Target, the CRISPR-associated endoribonuclease Cas2 from Desulfovibrionaceae: MFMSKITRHLIAYDISCDKERYKVSKILEGFGFRVQESVFECDLTTQLKGRLIAKLEHLQIETGFVSIYPLGSHKPKDIGNAPPRINENYSFVI

Starting minibinder: LSEGMRRLLEIIEEHPEVAAPVLLIVLKRRGVPGAEEFVKKLVRLARENPEAYKRYMRELERQ

This is the structural model for those sequences.
Amino acid sequence: MFMSKITRHLIAYDISCDKERYKVSKILEGFGFRVQESVFECDLTTQLKGRLIAKLEHLQIETGFVSIYPLGSHKPKDIGNAPPRINENYSFVI
Amino acid sequence: LSEGMRRLLEIIEEHPEVAAPVLLIVLKRRGVPGAEEFVKKLVRLARENPEAYKRYMRELERQ
């Protein structure tokens, strides 16, 4: 019997349009729990994650982005107009 | 410190690879000035001196 692996994810968003942001939050409420403003914690199988991504992509968010971070060594998924990521080689001249 | 922010800071300690982007999103949404600089300093601390990071987090929780 095949058993699906559940991986915990943080999902964060930065969306300026109130209607778009509300729609994203309602979708996320179906997959997990709010940690704090603009951040959800979702325990997802590969199948659930695919369904979540499809729902978020269907919204065609134009005023921001949604980022999905598996907790572990996996690469995050960005939906929308996400800015470049911060890493340890990234520095500011300040 | 709110319960949600405390939970996020705990996750950052356990999974520093998600720390910077998620915290940056939160701080920018709140309009916190200097969020990018603060997050970079915090990530640097967590990677270079995990014990100092843990002490800093414990101090924040006492507030």
């Amino acid at each position: 019997m095949f058993m699906s692996k559940i991986t915990r994810h943080l999902i964060a968003y930065d969306i300026s349009c109130d209607k778009e942001r509300y729609k994203v939050s309602k979708i996320l409420e179906g997959f997990g729990f709010r940690v704090q403003e603009s951040v959800f914690e979702c325990d997802l199988t590969t199948q659930l994650k695919g369904r979540l991504i499809a729902k978020l992509e269907h919204l065609q968010i134009e005023t921001g982005f949604v980022s999905i971070y598996p907790l572990g060594s996996h690469k995050p998924k960005d939906i929308g107009n996400a800015p470049p990521r911060i890493n340890e080689n990234y520095s500011f001249v300040i | 410190l709110s319960e949600g922010m405390r939970r996020l800071l705990e996750i950052i300690e356990e999974h520093p690879e998600v720390a910077a982007p998620v915290l940056l999103i939160v701080l920018k949404r709140r309009g916190v000035p200097g969020a990018e600089e603060f997050v970079k300093k915090l990530v640097r601390l967590a990677r270079e001196n995990p014990e100092a990071y843990k002490r800093y987090m414990r101090e924040l929780e006492r507030q």

All structures, and all verdicts on whether binding rose, fell or held, were computed rather than measured.

## Step 1: Arg29Lys and Lys40Pro

Binder Arg29 formed a salt bridge with target Asp14 and hydrogen bonds to Ser38 and the Ile15 backbone. Binder Lys40 lay against target Tyr90. Predicted affinity after the two swaps was lower than for the parent, meaning the best design so far, and both were dropped.

Lys29 lost those polar links and rested on target Glu37, while binder Lys28 paired with Asp14. Pro40 still touched Tyr90, but proline may have strained the third helix. Either swap could have been responsible.

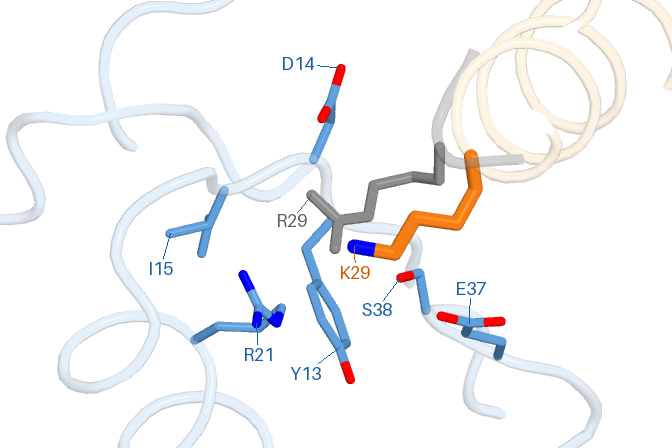
Arg29Lys near target Asp14, Ile15 and Ser38, with the old side chain gray, the new one orange and target residues blue. In every panel, a dashed line is a polar contact in that particular model; some don't hold up in repeat predictions, and the text doesn't count them.

## Step 2: Arg29Gln and Glu36Gln

Binder Arg29 was again changed from its salt-bridging position beside target Asp14, along with binder Glu36, which grazed target Ile86. The pair left the modelled complex about as stable as before, so the parent stayed.

Gln29 hydrogen-bonded to target Asp14, Ser38 and the Tyr13 backbone, and Gln36 remained peripheral. Neutral hydrogen bonds could apparently stand in for the salt bridge.

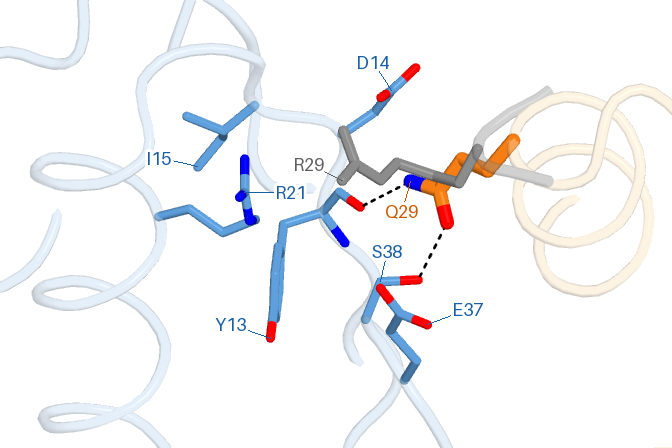
Arg29Gln with target Tyr13, Asp14 and Ser38.

## Step 3: Glu36Lys

This swap reversed the charge of binder Glu36, which only brushed target Ile86. In the model, the binder appeared no better or worse at binding, and the swap was not kept.

Lys36 leaned on target Ile94, while binder Arg29 lost its hydrogen bond to target Ser38. Charge seemed to matter little at this edge.

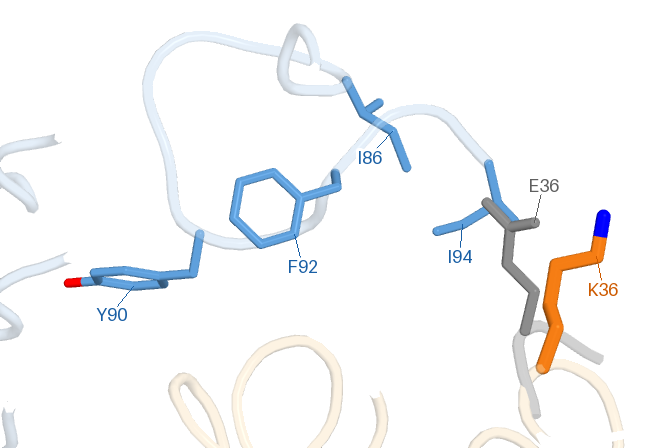
Glu36Lys near target Ile86 and Ile94.

## Step 4: Leu8Trp

Binder Leu8, in the first helix, made light contact with target Leu10 and Val35. With tryptophan there, predicted binding deteriorated sharply versus the parent, which was retained.

The variant could not be placed reliably on the target. The large indole may have crowded the interface or disturbed the packing of the binder's own helices.

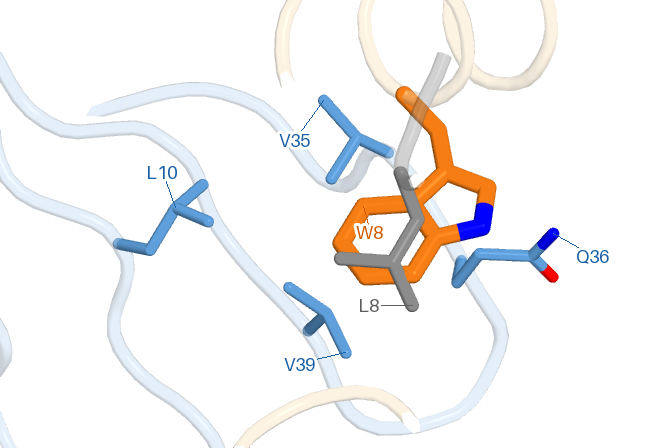
Leu8Trp near target Leu10 and Val35.

## Step 5: Ala20Ser and Glu36Leu

Binder Ala20, in the second helix, had no lasting target contact, and binder Glu36 skimmed target Ile86. The binder bearing both swaps was predicted to stick far worse than the parent and was discarded.

No dependable binding arrangement emerged. Serine favors helices less than alanine, and leucine may have added exposed hydrophobic surface, but neither was tested alone and the old contacts did not explain so large a drop.

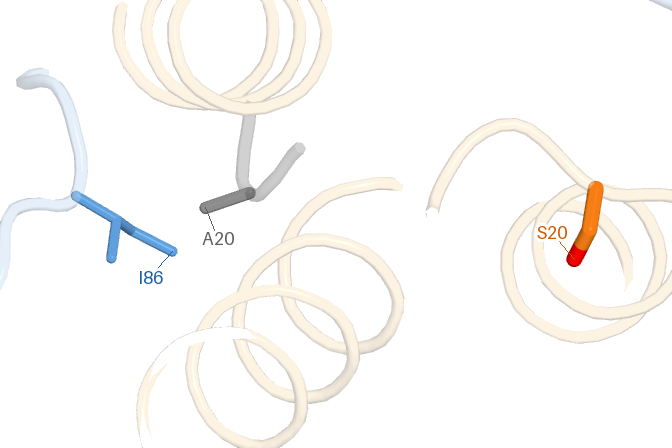
Ala20Ser laid onto the parent's pose, with target Ile86.

## Step 6: Leu24Ala and Glu37His

Binder Leu24 rested on target Ile86, and binder Glu37 just reached target Ile94. Computed affinity after these swaps was reduced, and neither was carried forward.

Neither new side chain held a target contact. Binder Val22 also left target Val39, though binder Lys28 gained a salt bridge to target Asp14. Lost hydrophobic packing was a plausible cause, but the swaps' effects could not be separated.

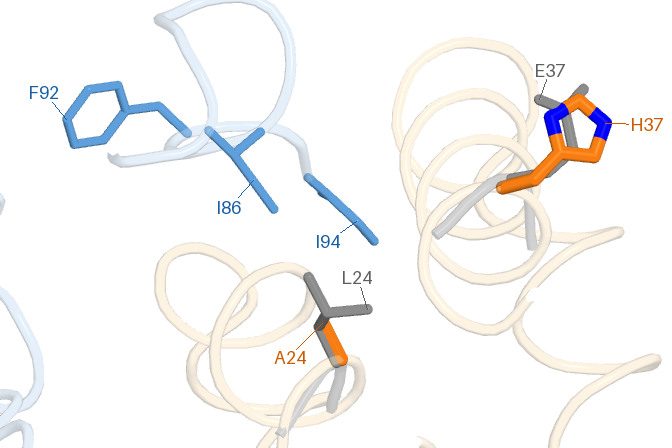
Leu24Ala and Glu37His with target Ile86, Phe92 and Ile94.

## Step 7: Glu61Arg

Binder Glu61 sat in the fourth helix, with no steady hold on the target. Arginine there was predicted to stabilize the complex, and this design became the parent.

Arg61 also stayed clear of the target, and the only gain was between binder Glu17 and target His74. The contacts offered no direct explanation, though the charge reversal may have affected the binder's own fold.

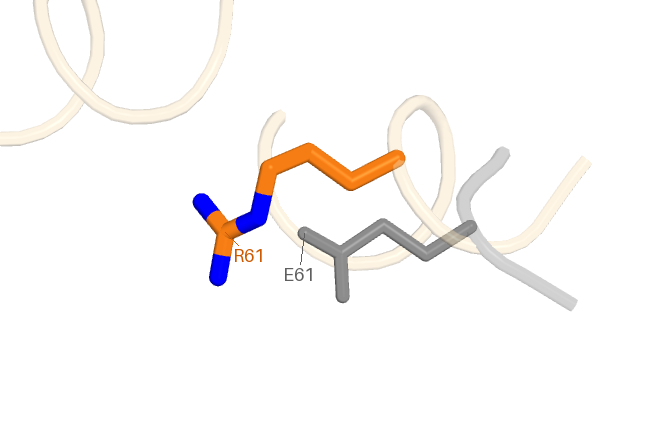
Glu61Arg, with no target residue near enough to draw.

## Step 8: Ala20Gly

In the new parent, binder Ala20 lightly touched target Ile86. With glycine, the modelled binder appeared to bind about equally well, and the parent stayed.

Gly20 made no stable contact. Binder His15 gained a hydrogen bond to the target Gly72 backbone, while binder Glu17 slipped off target His74. The alanine methyl group seemed dispensable.

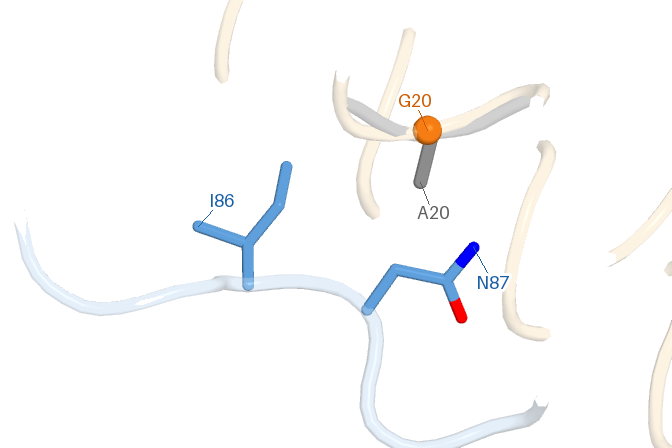
Ala20Gly beside target Ile86 and Asn87.

## Step 9: Ala20Gly and Arg30Met

The swap at binder Ala20, next to target Ile86, was combined with one at binder Arg30, which hydrogen-bonded to target Gln36. Predicted binding improved over the parent, and both swaps were carried forward.

Neither new residue engaged the target steadily. However, the backbone of binder Met5 now hydrogen-bonded to target Gln36, and binder Ile11 and Ile25 gained packing on target Val35 and Asp14, respectively. Since Ala20Gly alone had been neutral, Arg30Met probably contributed, alone or together with it, perhaps by letting the helices settle differently.

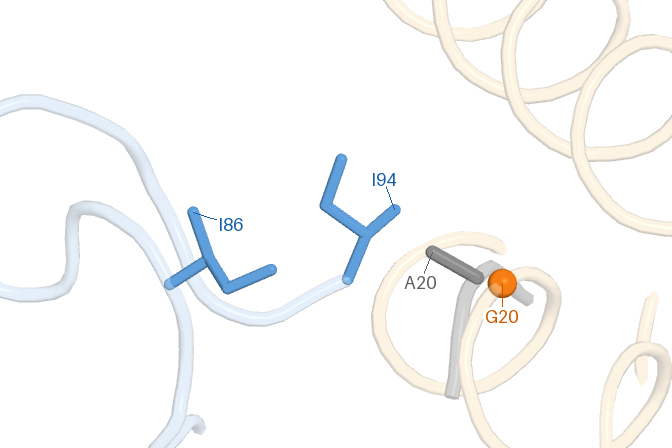
Ala20Gly near target Ile86 and Ile94.

## Step 10: Glu17Val

Binder Glu17, early in the second helix, hydrogen-bonded to the backbone of target Gly72. The binder bearing valine was expected to stick less well than the parent, so the swap was dropped.

Val17 only grazed target Tyr90. Binder Arg47 reached target Phe92, but binder Ile11 lost target Val35. Valine's side chain cannot hydrogen-bond to the Gly72 loop and suits a helix poorly, either of which could have mattered.

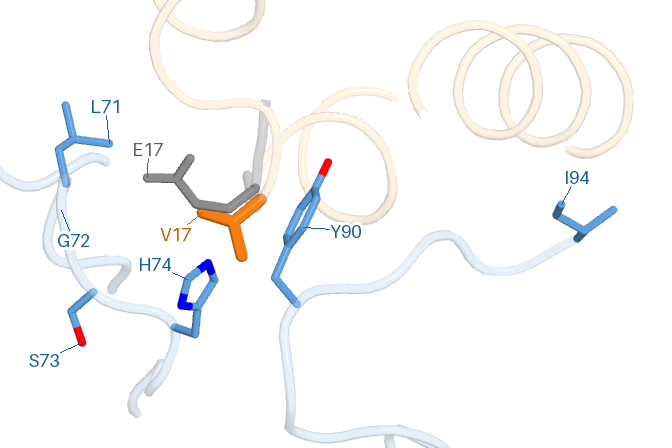
Glu17Val with target Gly72, His74 and Tyr90.

## Step 11: Ile12Val

Binder Ile12, in the first helix, had no persistent contact with the target. Predicted affinity after the swap was improved, making this the new parent.

Val12 did not engage the target either, but binder Val22 gained packing on target Ala12, and binder Lys40 on target Ile94. The smaller side chain may have let the helices seat more snugly.

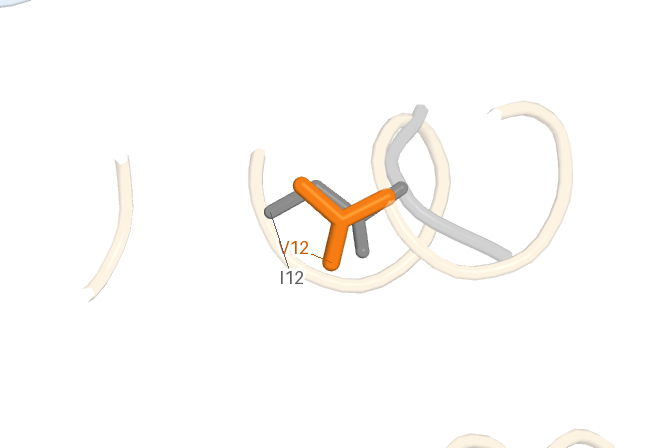
Ile12Val, with no target residue within drawing range.

## Step 12: Ile11Leu

Binder Ile11 nestled among target Leu10, Val35 and Leu71. Changing it to leucine strongly destabilized the computed complex, and the parent was kept.

Leu11 retained only Leu10. The binder also lost the links from Met5 to target Gln36, Pro21 to target Ser91 and Ile25 to target Asp14, although its Arg29 regained the Asp14 salt bridge. As the two residues are isomers, this hydrophobic patch appeared to depend on isoleucine's branching close to the backbone.

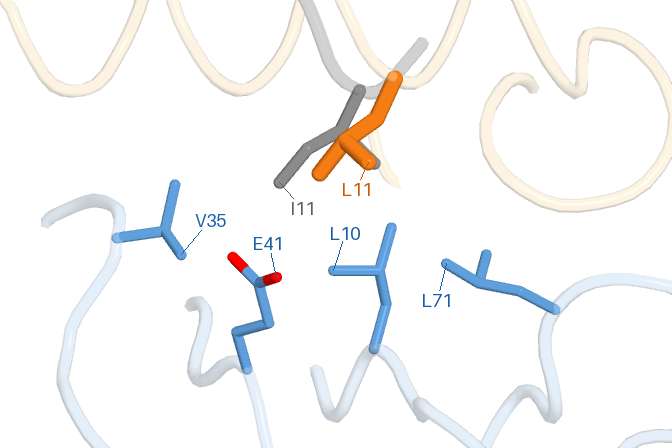
Ile11Leu among target Leu10, Val35 and Leu71.

## Step 13: Leu24Val

By this stage, binder Leu24 no longer made regular contact with the target. In the model, valine appeared to leave the binder worse at binding, and it was not adopted.

Val24 was likewise out of contact, and nearby binder Pro21 came off target Ser91. With the earlier alanine variant also faring worse, leucine's length may have helped support the second helix, though the contacts did not settle this.

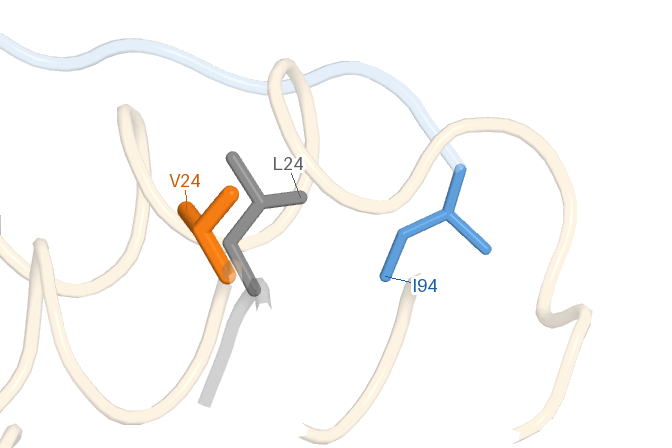
Leu24Val near target Ile94.

## Step 14: Val22Trp and Val43Glu

Binder Val22 sat against Leu10, Ala12, Val39 and Tyr69 on the target's strands, and binder Val43 lay on target Phe92. With both swaps, predicted binding fell far below that of the parent, which stayed.

No trustworthy model of the complex resulted. Tryptophan was probably too large for the valine's site, and glutamate put a charge where an aromatic ring had packed. Either might have been enough.

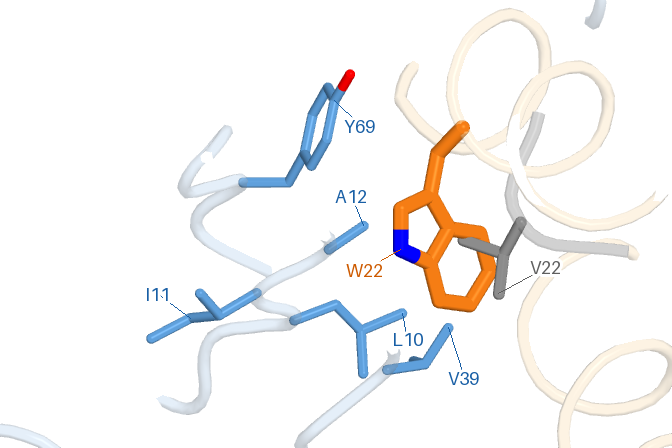
Val22Trp with target Leu10, Ala12, Val39 and Tyr69.

## Step 15: Glu36Gln

Binder Glu36 now brushed target Ile94. The binder bearing glutamine was predicted to stick about as well as the parent, and the swap was not kept.

Gln36 made the same glancing contact. Binder Val18 and Pro21 picked up target Tyr90, while binder Val43 lost target Phe92. As with lysine, the charge here seemed unimportant.

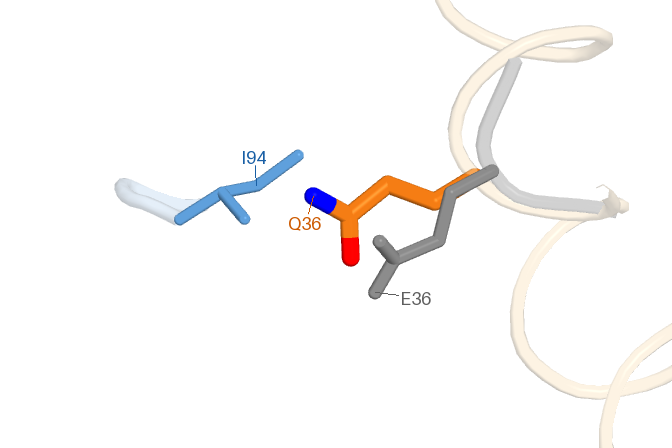
Glu36Gln beside target Ile94.

## Step 16: Val18Ile

Binder Val18, in the second helix, packed against target Tyr69 and Leu71. Computed affinity after the swap was essentially unchanged, so the parent remained.

Ile18 kept Tyr69 and traded Leu71 for target Leu10 and Tyr90. Binder Val22 lost target Ala12 and Val39, and binder Ile11 lost target Val35. The extra carbon apparently redistributed the packing without a net gain.

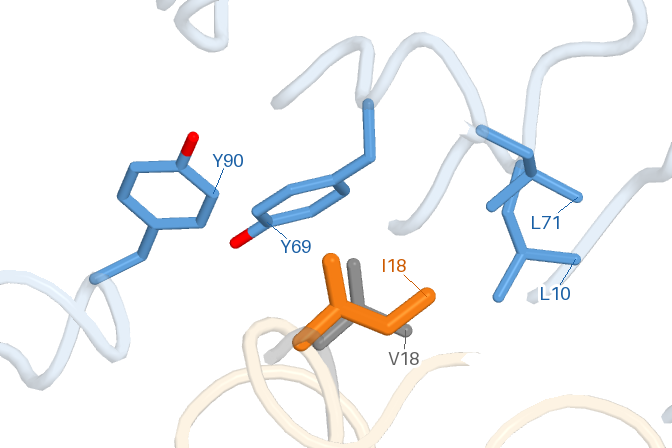
Val18Ile with target Leu10, Tyr69, Leu71 and Tyr90.

## Final design

The best design came from step 11 and carried Ile12Val, Ala20Gly, Arg30Met and Glu61Arg. It had a confidently modelled interface and was predicted to bind far better than the starting design.

Final sequence: LSEGMRRLLEIVEEHPEVAGPVLLIVLKRMGVPGAEEFVKKLVRLARENPEAYKRYMRELRRQ

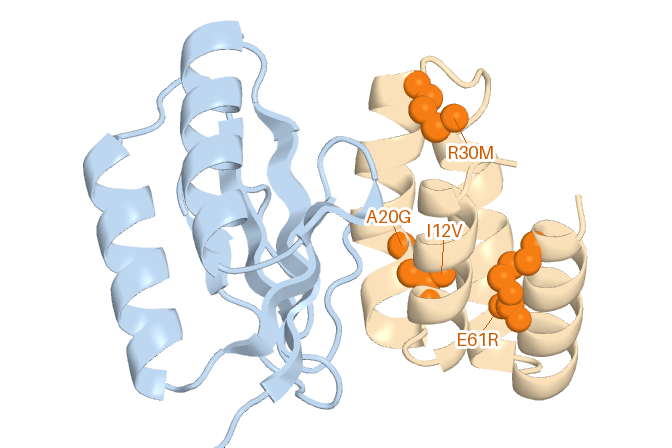
The final complex, with the target pale blue, the binder pale orange and the changed side chains as orange spheres.

## What the target wanted

The predictions favored closely fitted hydrophobic side chains against the target's strands. Binder Ile11 covered target Leu10, Val35 and Leu71, and binder Val22 covered target Leu10, Ala12, Val39 and Tyr69. The binder's Val18 (or isoleucine), Pro21 and Ile25 extended this surface, and its Val43 met target Phe92.

Polar contacts lay around that core, including a salt bridge from binder Arg7 to target Glu41 and a hydrogen bond from binder Arg29 to the target Ile15 backbone. Binder position 29 tolerated glutamine, position 36 accepted glutamate, glutamine or lysine, and position 17 did better with glutamate than valine. A salt bridge to target Asp14 was not required.

The predictions argued against leucine at binder position 11, tryptophan at 8 and shorter side chains at 24. Tryptophan at 22, glutamate at 43, proline at 40 and the Ser20 and Leu36 pairing were also suspect, though tested only in combination. All the retained swaps ended up without steady target contact, suggesting that the model favored preserving the hydrophobic face while adjusting the residues around and behind it.